Designing a minibinder against EthD

The starting design is a 68-residue helical minibinder that rests its first and third helices against the ethyl tert-butyl ether degradation protein EthD from Alphaproteobacteria. All complexes described here are modelled, and the binding outcomes are predicted from them rather than measured.

Target sequence: MGLYTYVAFICPTPGREEEFDHWYDTVHMPDVARMPGVVSARRFHIERIKTKDWEPPAWRSMAIYELETDDPEITLAAIREASGTDIMPLSDAMTKDGMLTIVGRPTASIG

Starting binder sequence: SMTNEEIRQRAIELIQEAMDADSDNAEEILEEIEEIMEIIEEVGDEELEPIYNLLYLWAKGLEKIINS

Modelled complex:
């Protein structure tokens, strides 16, 4: 059993940002959080993106999930398989265009 | 026999039950999940591997309820 942090950078469908925020916070994030191995979830409005020499997708939202799992690849694959089914219905207020997902293993912290 | 789509649909239904499981019904739900996992193993189609992995995760979740 190990601890991992799963981060998703997401683009709401243009013009439907308020609908996205509500749906994500009240429906989607709870659905992801009840998958086995997901121990917490937080969502952020992205205030600023700075890159060097490239134009990032218009990510307006970032979600962070803490995982406790033997294998994060299995947990992530399960989330992907559940996505769009009755156990994790999706909204047209979210686009997958430009979505970035990252898994990291925490090694150090301050505070 | 069940088609791949029928297997996937049954799996999703069982997982929805598992989401609401408690100590009173977790064992029954786990048994049904294990039956579908056995069917998938017999079919041997790689297309079903993602739903098998999803069932596996929920089976482990139910085992924790049963053994708590």
């Amino acid at each position: 059993m190990g601890l991992y942090t799963y981060v998703a950078f997401i683009c709401p469908t243009p013009g439907r940002e308020e609908e996205f925020d509500h749906w994500y916070d009240t429906v989607h994030m709870p659905d992801v959080a009840r998958m086995p191995g997901v121990v917490s979830a937080r969502r952020f409005h992205i205030e600023r993106i700075k890159t060097k020499d490239w134009e990032p997708p218009a990510w307006r939202s970032m979600a962070i999930y803490e995982l406790e799992t033997d294998d994060p690849e299995i947990t992530l694959a399960a989330i992907r398989e559940a996505s769009g089914t009755d156990i994790m219905p999706l909204s047209d207020a979210m686009t997958k265009d430009g979505m970035l997902t990252i898994v990291g293993r925490p090694t150090a912290s301050i505070g | 026999s069940m088609t791949n789509e029928e297997i996937r649909q049954r799996a999703i239904e069982l997982i929805q039950e598992a989401m609401d499981a408690d100590s009173d019904n977790a064992e029954e739900i786990l048994e049904e999940i294990e039956e579908i996992m056995e069917i998938i193993e017999e079919v041997g189609d790689e297309e079903l591997e993602p739903i098998y992995n999803l069932l596996y995760l929920w089976a482990k979740g139910l085992e924790k309820i049963i053994n708590s």

On binder helix 1, Ile12, Ile15 and Met19 gather around Ile87 in a target loop. Ile12 also meets target Thr85, and binder Arg8 forms a salt bridge with target Glu81. On binder helix 3, Pro50, Ile51 and Leu54 lie against the target helix carrying Ala78, Glu81 and Ala82. Binder Leu57 spans target Ala78 and Pro36, while binder Trp58 covers target Arg34, Met35 and Pro36.

Each candidate makes substitutions in the parent sequence, meaning the best binder design so far.

1. What does p.Leu54Phe + p.Lys64Phe do in helix 3? Prediction: Predicted affinity falls, and the parent sequence stays. Leu54 sits against target Ala78, Glu81 and Ala82, whereas Lys64 only grazes target Met1. The candidate cannot be placed reliably on the target. An aromatic ring may crowd position 54, but neither substitution is tested alone.

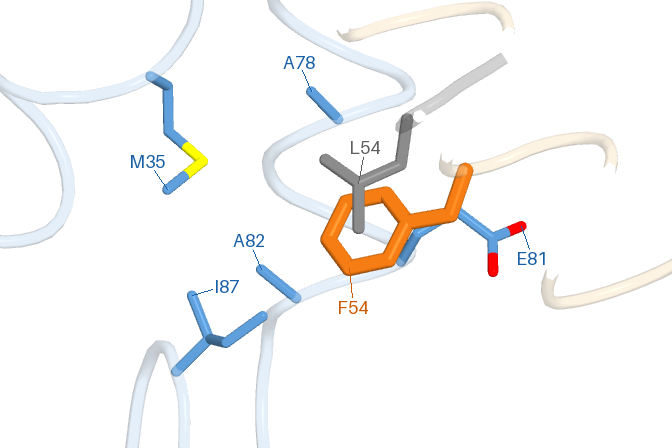
The p.Leu54Phe site near target Ala78, Glu81 and Ala82, with the old side chain gray, the new one orange and target residues blue. Here and below, any dashes link polar atoms that lie close in one sampled model; the description keeps to bonds found in a majority of the models.

2. How does p.Ile12Arg fare in helix 1? Prediction: Predicted affinity is essentially unchanged, and the substitution is not kept. Arginine touches target Thr85 and Ile87 as isoleucine does, plausibly through the hydrocarbon part of its side chain. The salt bridge from binder Arg8 to target Glu81 disappears, with no evident net cost here.

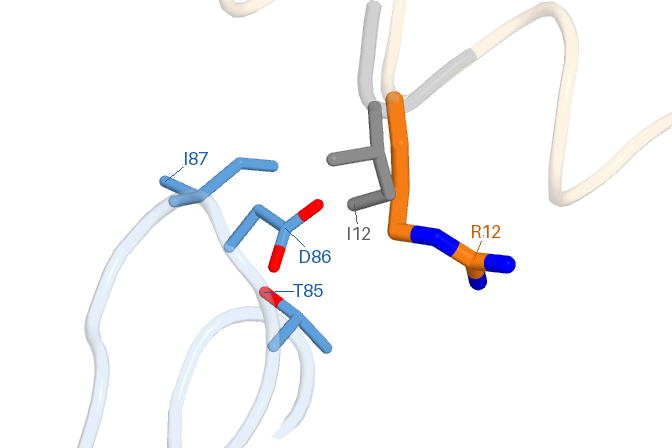
The p.Ile12Arg site with target Thr85, Asp86 and Ile87.

3. What follows from p.Met19Pro? Prediction: The candidate is set aside, as predicted affinity falls. Met19 lies against target Ile87, and with proline there is no dependable binding arrangement. Proline lacks the backbone hydrogen that helical hydrogen bonding uses, so it may distort helix 1 as well as remove a hydrophobic contact.

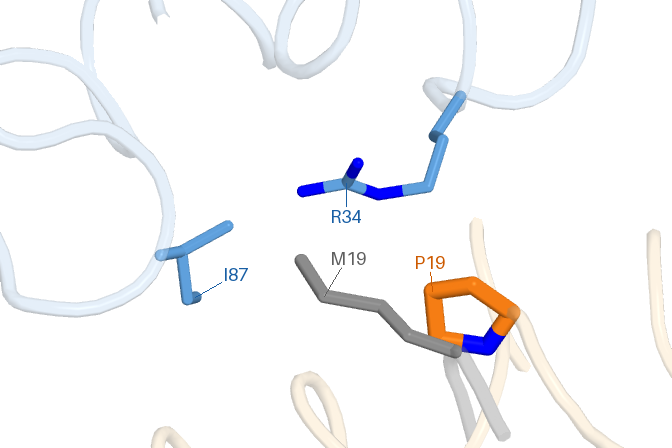
The p.Met19Pro site with target Arg34 and Ile87.

4. What is the effect of p.Leu57Ile + p.Trp58Gln? Prediction: Predicted affinity falls, so neither is retained. In the parent sequence, these helix 3 residues together cover target Arg34, Met35, Pro36 and Ala78, but the candidate's placement is uncertain. Trading a broad aromatic ring for a polar amide could weaken packing, as could moving the branch point at position 57.

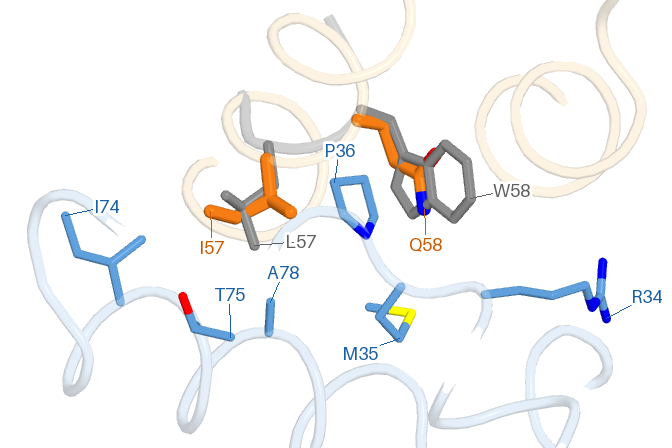
The p.Leu57Ile + p.Trp58Gln sites with target Arg34, Met35, Pro36 and Ala78.

5. What happens with p.Asn25Thr? Prediction: Predicted affinity holds about level, and the parent sequence stays. Position 25 is in a binder loop, where neither small polar side chain makes lasting contact with the target, which probably explains the indifference.

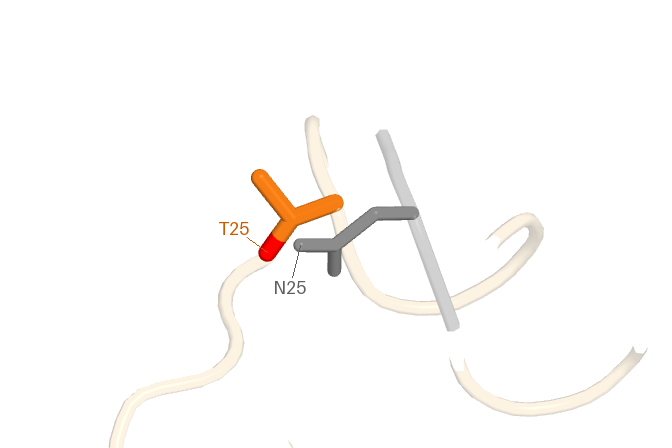
The p.Asn25Thr site, with no target residue near enough to draw.

6. How does p.Ile12Trp + p.Trp58Arg compare? Prediction: A fall in predicted affinity rules the pair out. Ile12 normally meets target Thr85 and Ile87, and Trp58 meets target Arg34 through Pro36. The new contacts cannot be assigned with confidence. Extra bulk at position 12, or a positive charge near target Arg34, might be responsible.

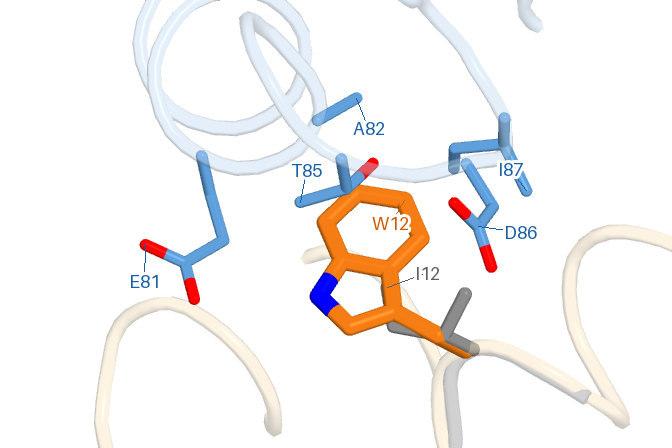
The p.Ile12Trp site, with the candidate laid onto the earlier design's pose, beside target Glu81, Thr85 and Ile87.

7. What does p.Gln16Leu do in helix 1? Prediction: Predicted affinity rises, and this candidate becomes the parent sequence. Glutamine only brushes target Asp86 and Ile87, while leucine settles against both. A nonpolar side chain here probably extends the hydrophobic cluster that binder Ile12, Ile15 and Met19 form around target Ile87.

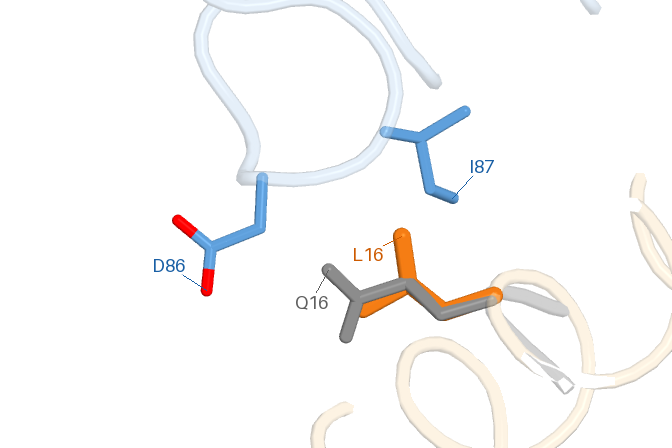
The p.Gln16Leu site with target Asp86 and Ile87.

8. What comes of p.Ile15Leu? Prediction: Predicted affinity falls, so Ile15 stays. Both isomers touch target Ile87, but binder Met19 loses the contact with target Arg34 that it has in the parent sequence. Different branching may shift the packing one helical turn away, even though side-chain size is the same.

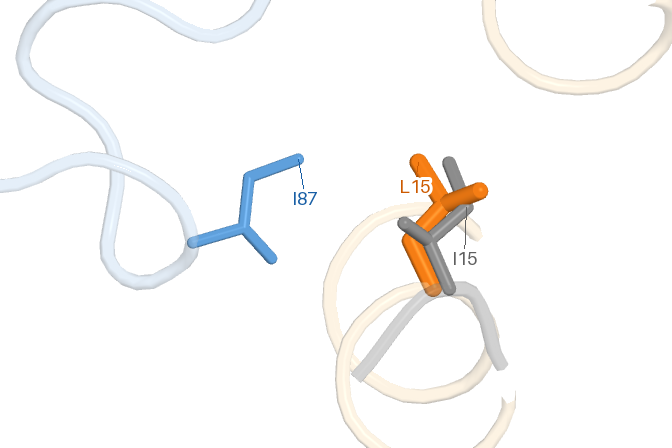
The p.Ile15Leu site with target Ile87.

9. How does p.Asn53Tyr fare in helix 3? Prediction: With a rise in predicted affinity, Tyr53 joins Leu16 in the parent sequence. Asparagine has no consistent partner, whereas tyrosine reaches Ile74 and Ala77 on the target helix. Binder Leu57 also regains its starting contact with target Ala78. The ring likely helps by covering nonpolar surface that the short amide leaves open.

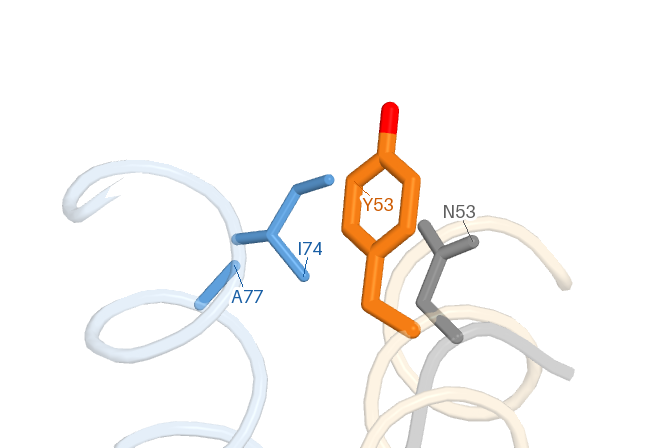
The p.Asn53Tyr site with target Ile74 and Ala77.

10. What does p.Ile12Arg do in this parent sequence? Prediction: This time predicted affinity falls, and Ile12 remains. Arginine again touches target Thr85 and Ile87, and binder Arg8 again loses its salt bridge to target Glu81. Binder Leu54 gains contact with target Met35, and binder Leu57 with target Thr75. Since candidate 2 tolerates the same lost bridge, the contacts do not fully explain the fall, and the cost seems to depend on the surrounding sequence.

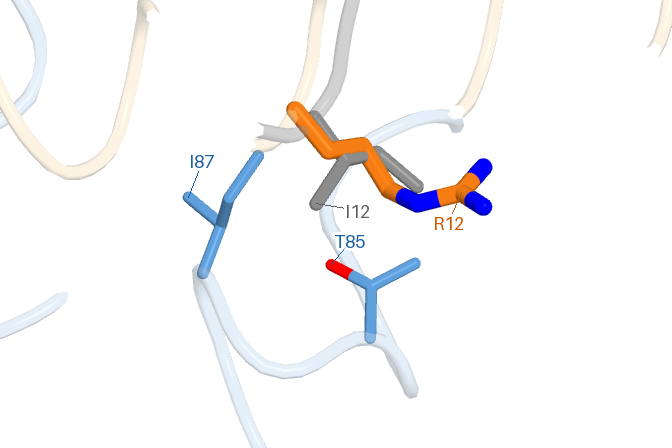
The p.Ile12Arg site with target Thr85 and Ile87.

11. What is the effect of p.Leu16Pro + p.Leu54Phe? Prediction: Predicted affinity falls sharply, and both are discarded. Leu16 rests on target Asp86 and Ile87, and Leu54 on target Ala78, Glu81 and Ala82. No trustworthy complex emerges for the candidate. Proline may disturb helix 1 while phenylalanine crowds helix 3, although their shares cannot be separated.

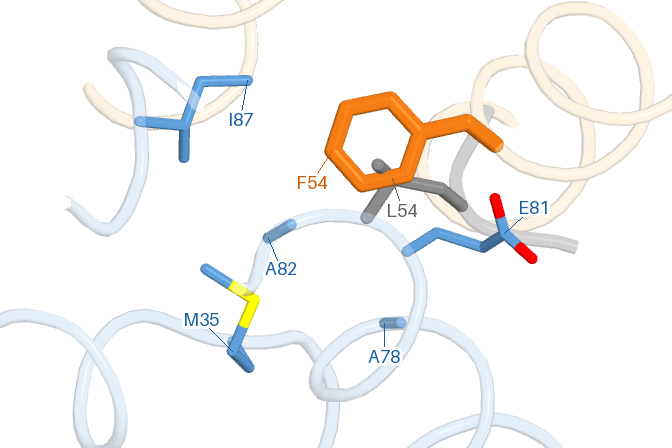
The p.Leu54Phe site with target Met35, Ala78, Glu81, Ala82 and Ile87.

12. What follows from p.Leu57Ala? Prediction: The fall in predicted affinity is large, so Leu57 stays. Alanine still touches target Pro36 but no longer reaches target Ala78. Binder Met19 also parts from target Arg34, and binder Tyr53 from target Ala77. Leucine appears to fill the space between a target loop and helix, supporting contacts beyond its own.

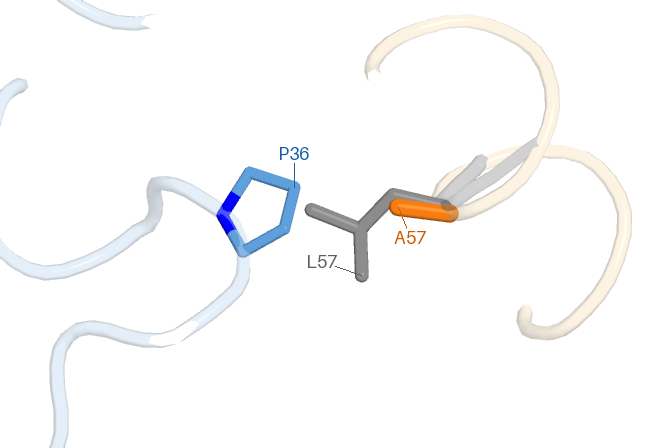
The p.Leu57Ala site with target Pro36, the old binder laid onto the new pose.

13. How does p.Asn25Thr + p.Tyr56Met compare? Prediction: Predicted affinity rises, and both enter the parent sequence. Position 25 still has no steady partner. On helix 3, Tyr56 leans on target Ile74, while methionine makes no persistent contact in this model. A salt bridge appears between binder Lys60 and target Asp70. Because p.Asn25Thr alone is neutral in candidate 5, position 56 is the likelier cause, perhaps because a flexible side chain lets that bridge form.

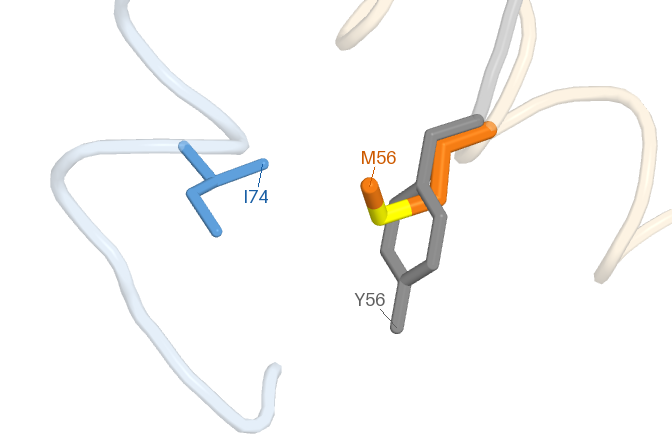
The p.Tyr56Met site with target Ile74.

14. What happens with p.Leu16Phe + p.Tyr53Ile? Prediction: Predicted affinity falls steeply, leaving the parent sequence as it is. Phe16 keeps contact with target Asp86 and Ile87, while position 53 shifts from target Ile74 and Ala77 to Ala77 and Ala78. Binder Leu57 gains target Met35, but binder Arg8 and Ile51 both lose target Glu81, and binder Ile12 loses target Thr85. These scattered changes suggest that one or both new shapes alter how the binder sits.

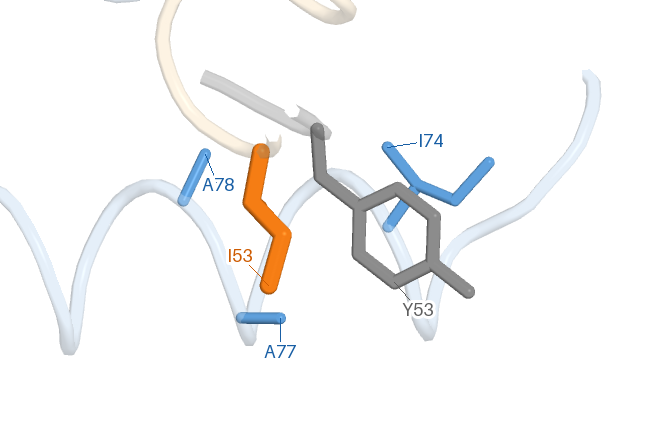
The p.Tyr53Ile site with target Ile74, Ala77 and Ala78.

15. What comes of p.Ile12Arg + p.Ile51Leu? Prediction: Neither is kept, because predicted affinity falls. Position 12 still meets target Thr85 and Ile87, and position 51 still meets target Glu81. As in the earlier Arg12 candidates, binder Arg8 loses its salt bridge, possibly through repulsion between arginines a turn apart. The contribution of Leu51 is unresolved.

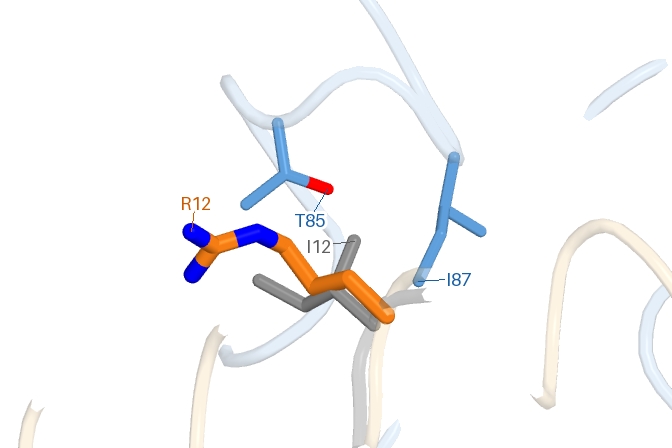
The p.Ile12Arg site beside target Thr85 and Ile87.

16. What does p.Ile15Val + p.Gly61Asn do? Prediction: Predicted affinity rises, and both are carried forward. The smaller valine preserves contact with target Ile87. On helix 3, glycine scarcely reaches target Pro36, whereas asparagine rests against it. Binder Leu54 loses contact with target Glu81. Added coverage of the target proline may help, as may replacing a flexible glycine within a helix, but neither substitution is isolated.

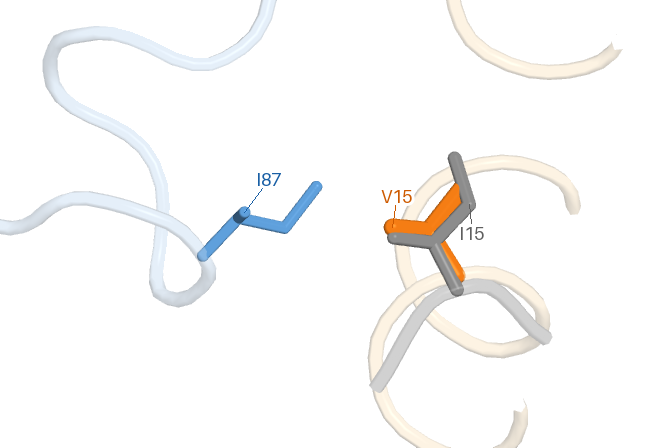
The p.Ile15Val site with target Ile87.

The best design overall is candidate 16, which carries p.Ile15Val + p.Gln16Leu + p.Asn25Thr + p.Asn53Tyr + p.Tyr56Met + p.Gly61Asn. Its predicted affinity is far above that of the starting design. Its interface is modelled with confidence, and here binder Met56 does touch target Ile74.

Final binder sequence: SMTNEEIRQRAIELVLEAMDADSDTAEEILEEIEEIMEIIEEVGDEELEPIYYLLMLWAKNLEKIINS

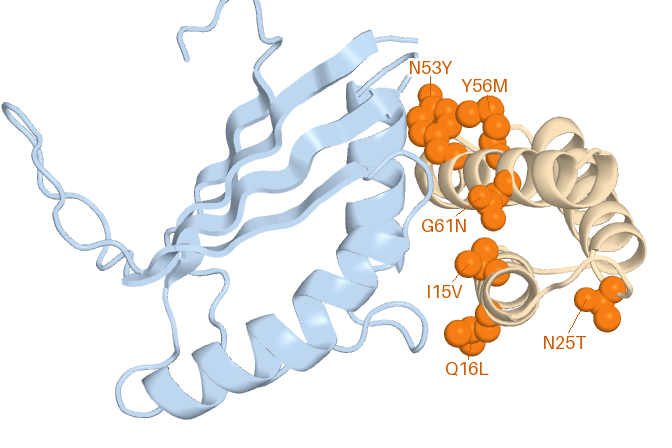
The whole final complex, with the target pale blue, the binder pale orange and side chains that differ from the start shown as orange spheres.

Against this target, the predictions favor nonpolar, non-aromatic side chains at binder positions 12, 15, 16 and 19, surrounding target Ile87. Leucine suits position 16, while position 15 seems to prefer the branching of isoleucine or valine. On binder helix 3, they favor tyrosine at 53 over target Ile74 and Ala77, and leucine at 57 between target Pro36 and Ala78. Binder Leu54 and Trp58 are worth keeping, as are Met56 and Asn61, though the evidence for these comes from paired substitutions. The best model also has salt bridges from binder Arg8 to target Glu81 and from binder Lys60 to target Asp70.

The predictions disfavor proline in binder helix 1, leucine at 15 and alanine at 57, and arginine at 12 is neutral at best. Aromatic rings at binder positions 12, 16 or 54, isoleucine at 53 and polar replacements for Trp58 also call for caution, since each appears only in pairs that lower predicted affinity.